Engineer: The target is the lipid/polyisoprenoid-binding YceI-like domain-containing protein, possibly one domain of it, and the binder is a nanobody. Residues are numbered sequentially along each chain.
Target sequence: MRGESPRKGIILMSTPSTPTQTAVTTWNLDPVHSIAEFKVKHMMISNVKGQFTGISGVLELDEKQIVNSRVEATIDASTVQTRDAGRDTHLKSADFFDVEKYPALTFRSTRIKQAEEGELRVTGDLTIRGVTREVVFRVEGPTPPSKDPWGGTRIGLSASTKINRKDFGLNWNSALEAGGILVGDEVGITLDVEFIKA
Starting nanobody: DVQLVESGGGLVQPGGSLRLSCAASESNFSAFAMAWYRQGPGEQRELVAVILASGRTTYADSVKGRFTISRDNAKNMVYLLMSNLRPEDTAVYYCNRLPGAPWGQGTQVTVSS

Modelled complex:
């Protein structure tokens, strides 16, 4: 009764698997060399600009198939700066970002498409003040990897989009109108970021 | 992927204290904000406390002055020290990162006399 057949073909190794993600590398956003900026029209004649400096994030870069990459980012909303302390205080208040209740702005990519050479379209979920909306960023890069003086490897990205602030419940404008200031609904967003290979 | 494991819950009398722990299996732990949430019976999950990558903390009004969030990046741990517990703090407590990862099982906290 040696019916234990042999190395029977129950070894259904008939489908040897090759790992599909051997080209994926992990990169951490460098907050010191990264900035998120925004601009909005004031009285339709000039731009008011602001920035967030407290940004962090992780890029999972598929070096062979860049459209399979993923990115996640978080911004500390309390780091908003517009070069006017009164405006910065108001932007942090419950009238606007409400940073005590919603301390983070977040982004998670859901789809990446190649547009033109060197340009990607990154679609994902942007959350501001607890409201999530799908947005599309136009992204230039990543740059070719470069060594830094500390033995690390760095890449750079630039990204831009436009949003309507009212889609996120950022509806406040009445005090600006009372002060003779009218602020538009369209917000231009620009990011310049560096990632360090993990 | 990221796994989040909560522990430290239990039964405690009003006015008591508990320390919750969250172990994260993520190698980039220090790059993310971490948060505690809770969900009471028949309620929606609500944010309780956040600790940002910078170390800045924020709290829901209902727990300010009673709860303290902290993190240990070397151990990939997040903590919630809960003091002066009240019956309305009874809930399943969950940790997560921002942006969110799949939820863990949570840890039950029951405050009853």

Analyst: Structures and outcomes here are all computed; no measured affinity backs any statement about binding.

Engineer: The first design makes one change in CDR3, G100->R. What happens?

Analyst: Predicted binding is weaker, so the starting design stays the running best. Binder G100 has no side chain, but its backbone hydrogen-bonds to target R108. The model gives no reliable placement for the arginine, so its new contacts are unknown. A likely reason is that a long, positively charged side chain is unwelcome so near another arginine.

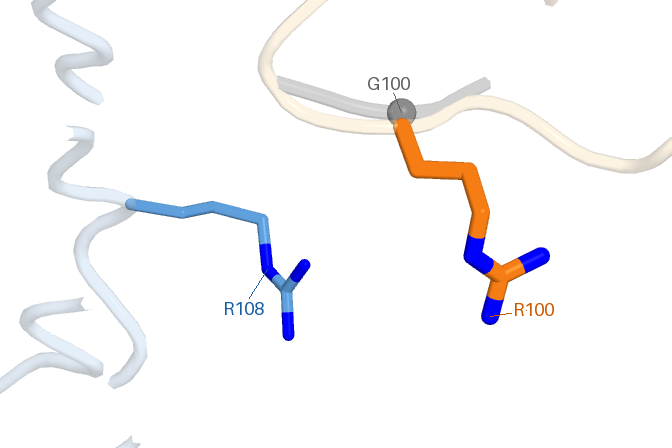
G100->R beside target R108, with the old side chain gray, the new one orange and the target's residue blue. Only one of the repeated predictions is pictured each time, with dashes for its possible hydrogen bonds; the discussion ignores those that don't recur across predictions.

Engineer: Next, T58->N, at the end of CDR2. How does that fare?

Analyst: Predicted affinity is much lower, and the change is dropped. In the starting design, T58 rests against target P103. No dependable pose comes back for N58, so we can't see whether that contact survives. Asparagine is only slightly larger than threonine, and the contacts don't explain so large a drop.

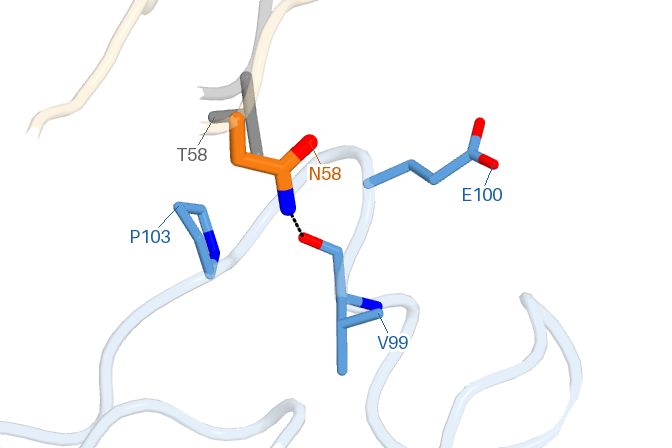
T58->N in close-up, with target residues V99, E100 and P103.

Engineer: Back to position 100, this time with G100->N. Does an uncharged side chain behave differently from arginine?

Analyst: It is also predicted to destabilize the complex, and the starting design remains the running best. The contact at stake is again the backbone hydrogen bond from G100 to target R108, and again the variant's pose can't be trusted. Asparagine carries no charge, so repulsion can't be the whole story. Perhaps there is little room for a side chain here.

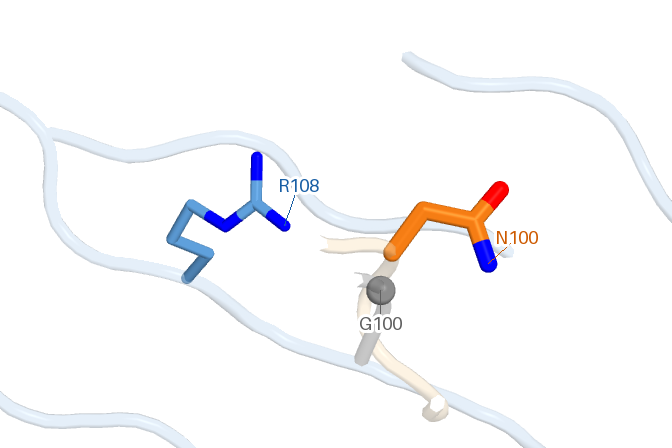
G100->N in close-up, with target residue R108.

Engineer: Now CDR1: N28->S. What does the shorter side chain do?

Analyst: Predicted binding is stronger, and S28 is carried forward in the new running best. Before the change, binder N28 hydrogen-bonds to the target's own N28 and touches V58. Serine keeps both contacts. Elsewhere, the side chain of binder R56 gains a hydrogen bond to the backbone of target P103. That extra bond may contribute, though position 28 itself shows no new contact to account for the gain.

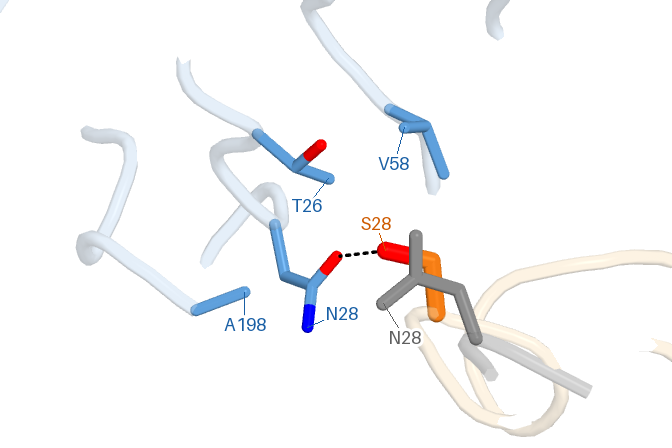
N28->S in close-up, with target residues T26, N28, V58 and A198.

Engineer: With S28 in place, the next design changes that CDR2 arginine: R56->Y. What is the outcome?

Analyst: Predicted affinity is much lower, so R56 stays. It does a lot in the running best: a salt bridge with target D76, a hydrogen bond to S78 and another to the backbone of P103. The tyrosine has no reliable pose. It is uncharged, though, so it can't replace the salt bridge, which probably explains much of the loss on this background.

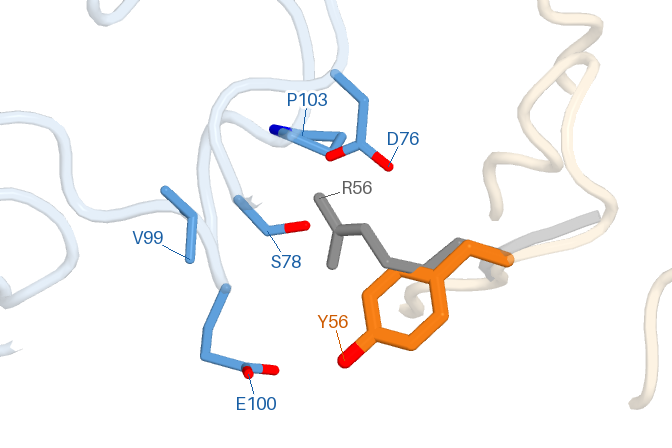
R56->Y laid onto the earlier design's pose, with target residues D76, S78, V99, E100 and P103.

Engineer: T58->N comes up again, now alongside S28. Is the result any different?

Analyst: Predicted binding is still weaker, though the drop is smaller than on the starting design. The change is not kept. This time the pose is readable: N58 stays against target P103 and its side chain hydrogen-bonds to the backbone of V99. Binder K64, in the framework, gains a salt bridge with target E100, while D61 sits near that same glutamate with like charge. R56 loses its hydrogen bond to the P103 backbone. That loss, together with the like charges, may outweigh the gains.

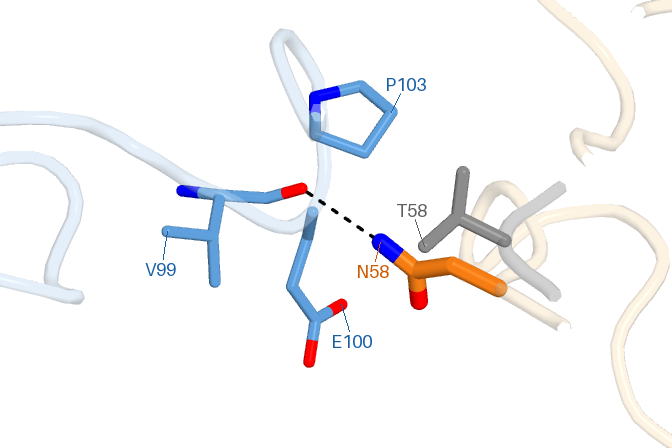
T58->N on the S28 background, with target residues V99, E100 and P103.

Engineer: Next is a triple, A33->N/L98->I/P99->Y, one change in CDR1 and two in CDR3. How does it do?

Analyst: It is predicted to destabilize the complex strongly, and none of the three is kept. In the running best, A33 lightly meets target T74, and L98 has slight contact with A104 and T106. P99 does more, touching T106 and R108 and hydrogen-bonding to R108 through its backbone. The variant has no trustworthy pose. Tyrosine is much bulkier than proline and may not fit, but the three effects can't be separated.

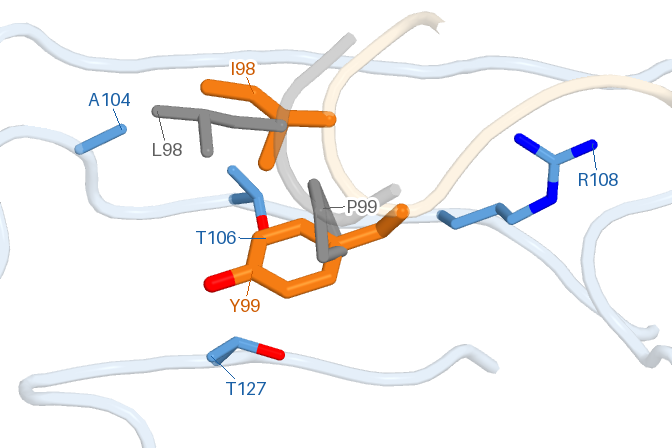
P99->Y and L98->I in close-up, with target residues A104, T106, R108 and T127.

Engineer: What about F32->I/R56->M/L98->G, spread over all three loops?

Analyst: Predicted affinity is again much lower, and the running best is unchanged. F32 normally covers target V58, R56 makes its polar contacts with D76, S78 and the P103 backbone, and L98 touches A104 and T106 lightly. None of the replacements can be placed with confidence. Methionine can't form the salt bridge to D76, a plausible part of the loss, but the trio doesn't isolate it.

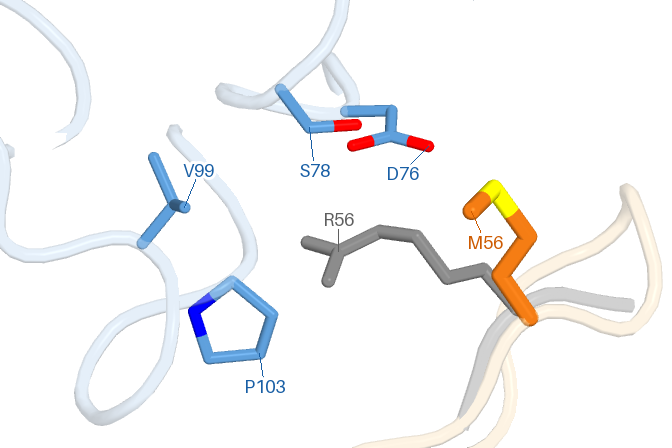
R56->M laid onto the earlier design's pose, with target residues D76, S78, V99 and P103.

Engineer: The next design changes two arginines at once: F32->M/R56->G/R97->Y. What follows?

Analyst: Predicted binding is far weaker, and all three changes are dropped. R56 pairs with target D76, and R97, in CDR3, forms a salt bridge with E72 while lying close to the like-charged R108. F32 rests on V58. The new side chains have no dependable positions. Removing two positive charges that face acidic residues probably hurts, though the share of each change is unknown.

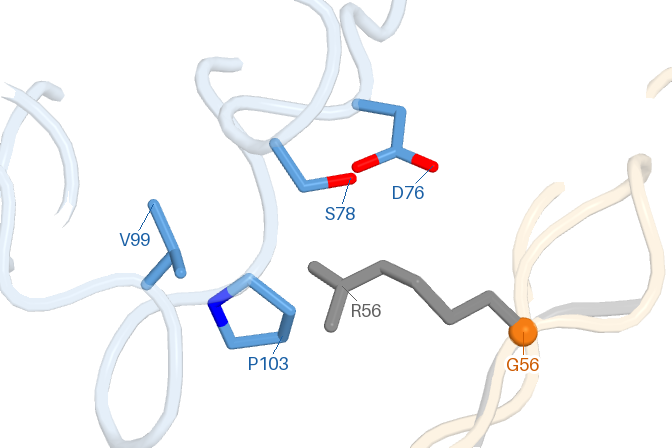
R56->G laid onto the earlier design's pose, with target residues D76, S78, V99 and P103.

Engineer: Now R56 is left alone, and the changes are S54->G/R97->Y/L98->D. Where does that land?

Analyst: It is predicted to destabilize the complex by a wide margin, so the running best stands. S54 only grazes target D76 and L98 only grazes A104 and T106, whereas R97 holds the salt bridge with E72. The model settles on no reliable pose. Tyrosine can't keep that salt bridge, which may be the main cost, but no single change is isolated.

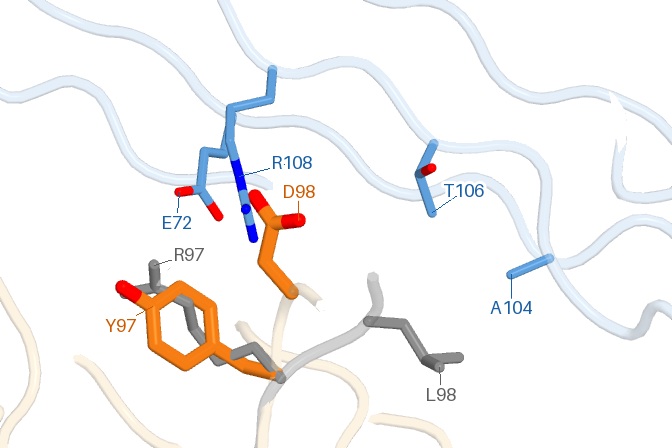
L98->D and R97->Y laid onto the earlier design's pose, with target residues E72, A104, T106 and R108.

Engineer: Another triple: A53->P/L98->Q/P99->S. Does this one shift anything?

Analyst: Predicted affinity is about the same, so the changes are not carried forward. P53 lightly meets target S56 and T74, and Q98 brushes P103, A104, T106 and T127. S99 hydrogen-bonds to E72 and still touches T106, but loses both its contact with R108 and its backbone hydrogen bond there. F32 also reaches E72 and L52 reaches P103, while S28 loses its bond to the target's N28. The gains and losses seem to balance.

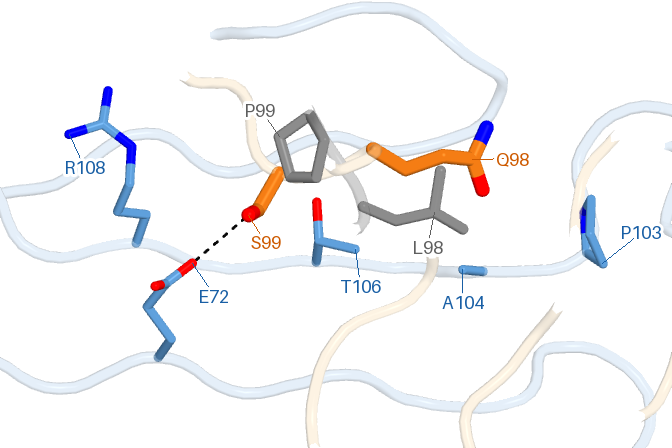
P99->S and L98->Q in close-up, with target residues E72, P103, A104, T106 and R108.

Engineer: What does L52->Y/T58->I/P99->A do?

Analyst: Predicted binding is much weaker, and the running best keeps its original residues. There, L52 lies against target D76, T58 against P103, and P99 against T106 and R108, with a backbone hydrogen bond to R108. No credible pose shows what replaces these contacts, so they don't explain the result or point to one change.

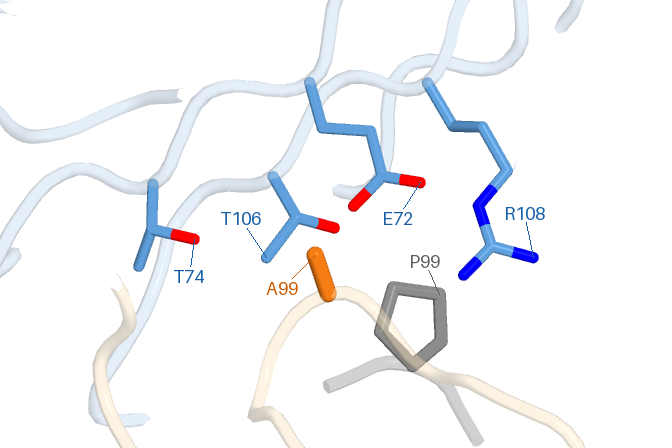
P99->A in close-up, with target residues E72, T74, T106 and R108.

Engineer: The next design stays within CDR2: L52->F/R56->Y/T58->N. What is the prediction?

Analyst: It is predicted to stabilize the complex greatly, and all three changes join S28 in the new running best. F52 spreads over target T74, D76, P103 and A104, where L52 met only D76. Y56 still touches D76 but gives up the arginine's salt bridge and hydrogen bonds, and N58 stays against P103. F32 now also meets E72, and framework L47 meets P103. On the debit side, S28 loses its bond to target N28, A31 loses its backbone bond to S56, and D61 sits near like-charged E100.

The larger aromatic ring at 52 probably helps by covering more surface. Y56 and N58 each did worse alone on this same S28 background, so the benefit depends on the combination; F52 alone is untested.

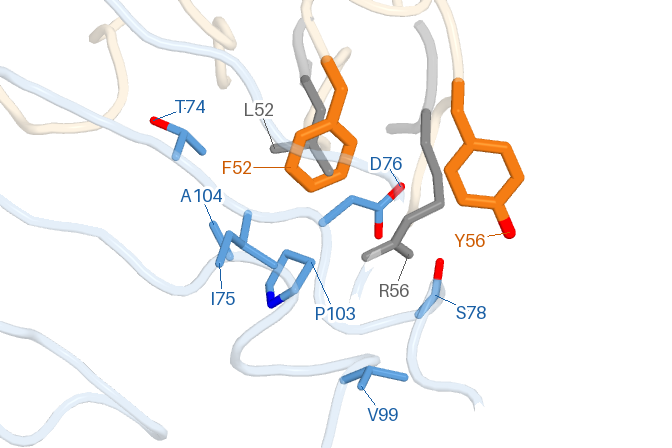
L52->F and R56->Y in close-up, with target residues T74, I75, D76, S78, V99, P103 and A104.

Engineer: From that running best, consider Y56->Q/N58->I/G100->E. What changes?

Analyst: Predicted affinity is essentially unchanged, so the running best stays as it is. Q56 has only slight contact with target D76, where Y56 rested firmly. I58 keeps the contact with P103, and E100 keeps the backbone hydrogen bond to R108. Glutamate's negative charge may suit the neighborhood of R108 better than arginine's positive one, but the trio doesn't isolate that.

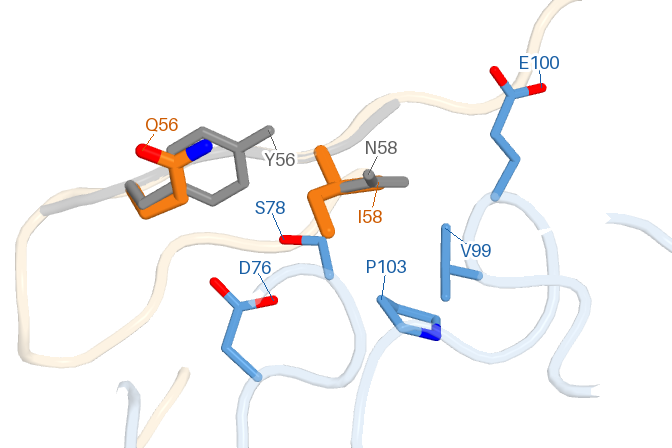
N58->I and Y56->Q in close-up, with target residues D76, S78, V99, E100 and P103.

Engineer: Next come three aromatic swaps, F32->Y/F52->Y/Y56->W. How do they compare?

Analyst: Predicted binding is much weaker, and none is kept. Y32 holds its contacts with target V58 and E72 and adds a hydrogen bond to E72. Y52 bonds to D76 and to the P103 backbone, but no longer reaches T74 or A104. W56 only skims D76, and N58 loses P103. A31 regains its backbone bond to S56, and L98 now meets A104. The added polar bonds apparently don't repay the lost surface contact, though which swap costs most is unclear.

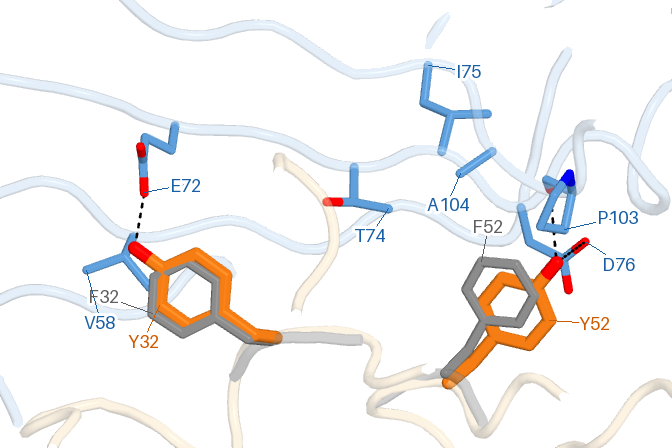
F52->Y and F32->Y in close-up, with target residues V58, E72, T74, I75, D76, P103 and A104.

Engineer: What about S28->N/P99->G/A101->T, which puts the original asparagine back at 28?

Analyst: It is predicted to destabilize the complex strongly, so S28 and the rest remain. S28 touches target V58, P99 lies against E72 and T106, and A101 has faint contact with R108. The variant's pose is unreliable. Glycine has no side chain to replace proline's contacts, which may matter, but the three changes can't be told apart.

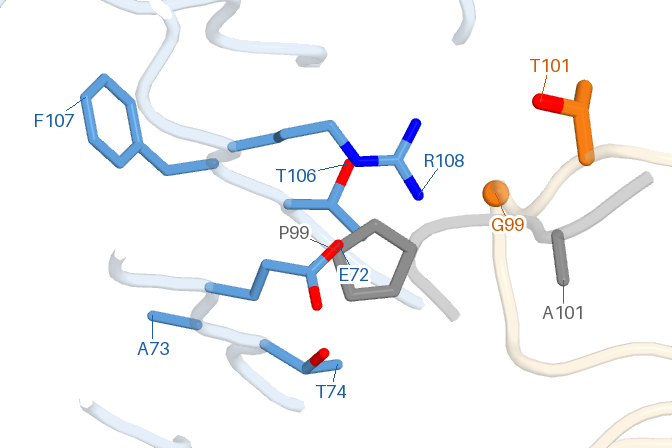
P99->G and A101->T laid onto the earlier design's pose, with target residues E72, A73, T74, T106, F107 and R108.

Engineer: And A31->L/A33->T/G100->F, three larger side chains?

Analyst: Predicted affinity is far lower, and the running best holds. A31 sits against target N28, A33 lightly meets T74, and G100 makes its backbone bond to R108. The model can't place the new residues reliably. Crowding is a reasonable suspicion, since all three sites hold small residues, but no one change can be blamed.

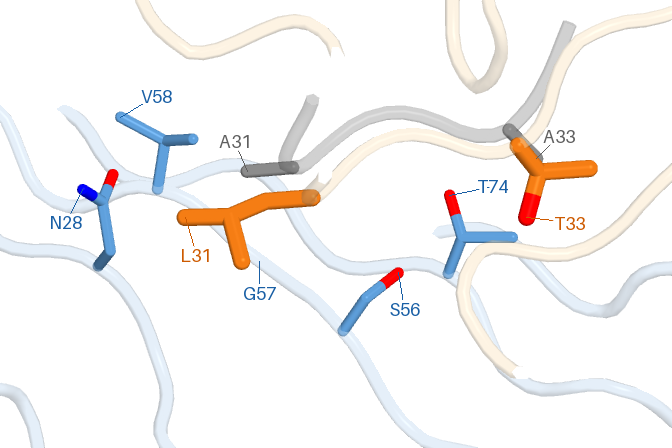
A31->L and A33->T in close-up, with target residues N28, S56, G57, V58 and T74.

Engineer: Now R97->L alone. What does it show?

Analyst: Predicted binding is weaker, and R97 stays. The arginine's salt bridge with target E72 disappears, and L97 makes no lasting contact with the target. S28 regains its hydrogen bond to target N28, while L98 swaps its backbone bond to T74 for side-chain contact. As a single change, this ties the loss to position 97, most likely through the missing charge pair.

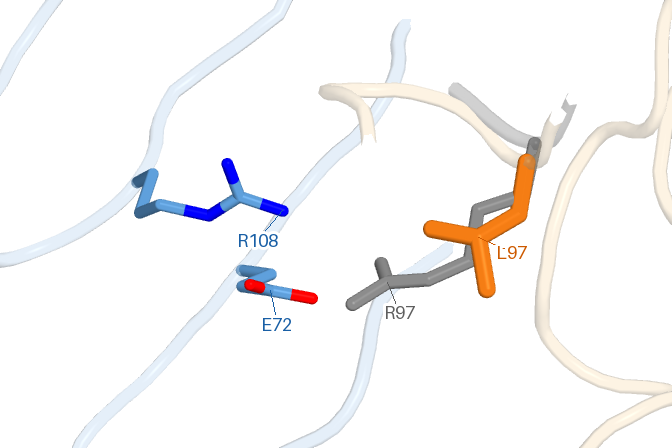
R97->L in close-up, with target residues E72 and R108.

Engineer: Which design finishes as the overall best?

Analyst: The one carrying N28->S/L52->F/R56->Y/T58->N, with predicted affinity far higher than the starting design's.
Best design: DVQLVESGGGLVQPGGSLRLSCAASESSFSAFAMAWYRQGPGEQRELVAVIFASGYTNYADSVKGRFTISRDNAKNMVYLLMSNLRPEDTAVYYCNRLPGAPWGQGTQVTVSS

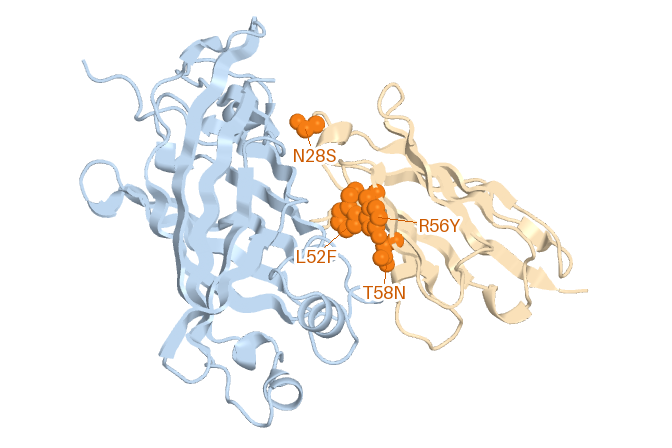
The whole final complex, target pale blue and binder pale orange, with the side chains that differ from the start as orange spheres.

Engineer: So what does this target want from a binder?

Analyst: The predictions favor a broad aromatic residue at 52, over target T74, D76, P103 and A104. Phenylalanine appears in the best design; tyrosine appears only in two much weaker triples. They also favor phenylalanine at 32, against V58 and E72, though its replacements were never tested alone.

At 97, keep a positive charge facing E72: leucine alone is worse, and both triples with tyrosine are much worse. At 100, glycine is the safest choice. Arginine and asparagine each cost binding alone, and phenylalanine sits in a poor triple, while glutamate is tolerated in one combination.

Positions 56 and 58 depend on their neighbors. With L52, arginine at 56 pairs with D76 and is worth keeping; with F52 and N58, tyrosine works. Asparagine at 58 helps only as part of that set. Serine at 28 is favored over asparagine. Proline at 99 is a sound default, since serine is tolerated in one triple but tyrosine, alanine and glycine appear only in poor ones.

Avoid stripping positive charge that faces E72 or D76 without new contacts to compensate, and don't assume an extra hydrogen bond makes up for lost surface contact.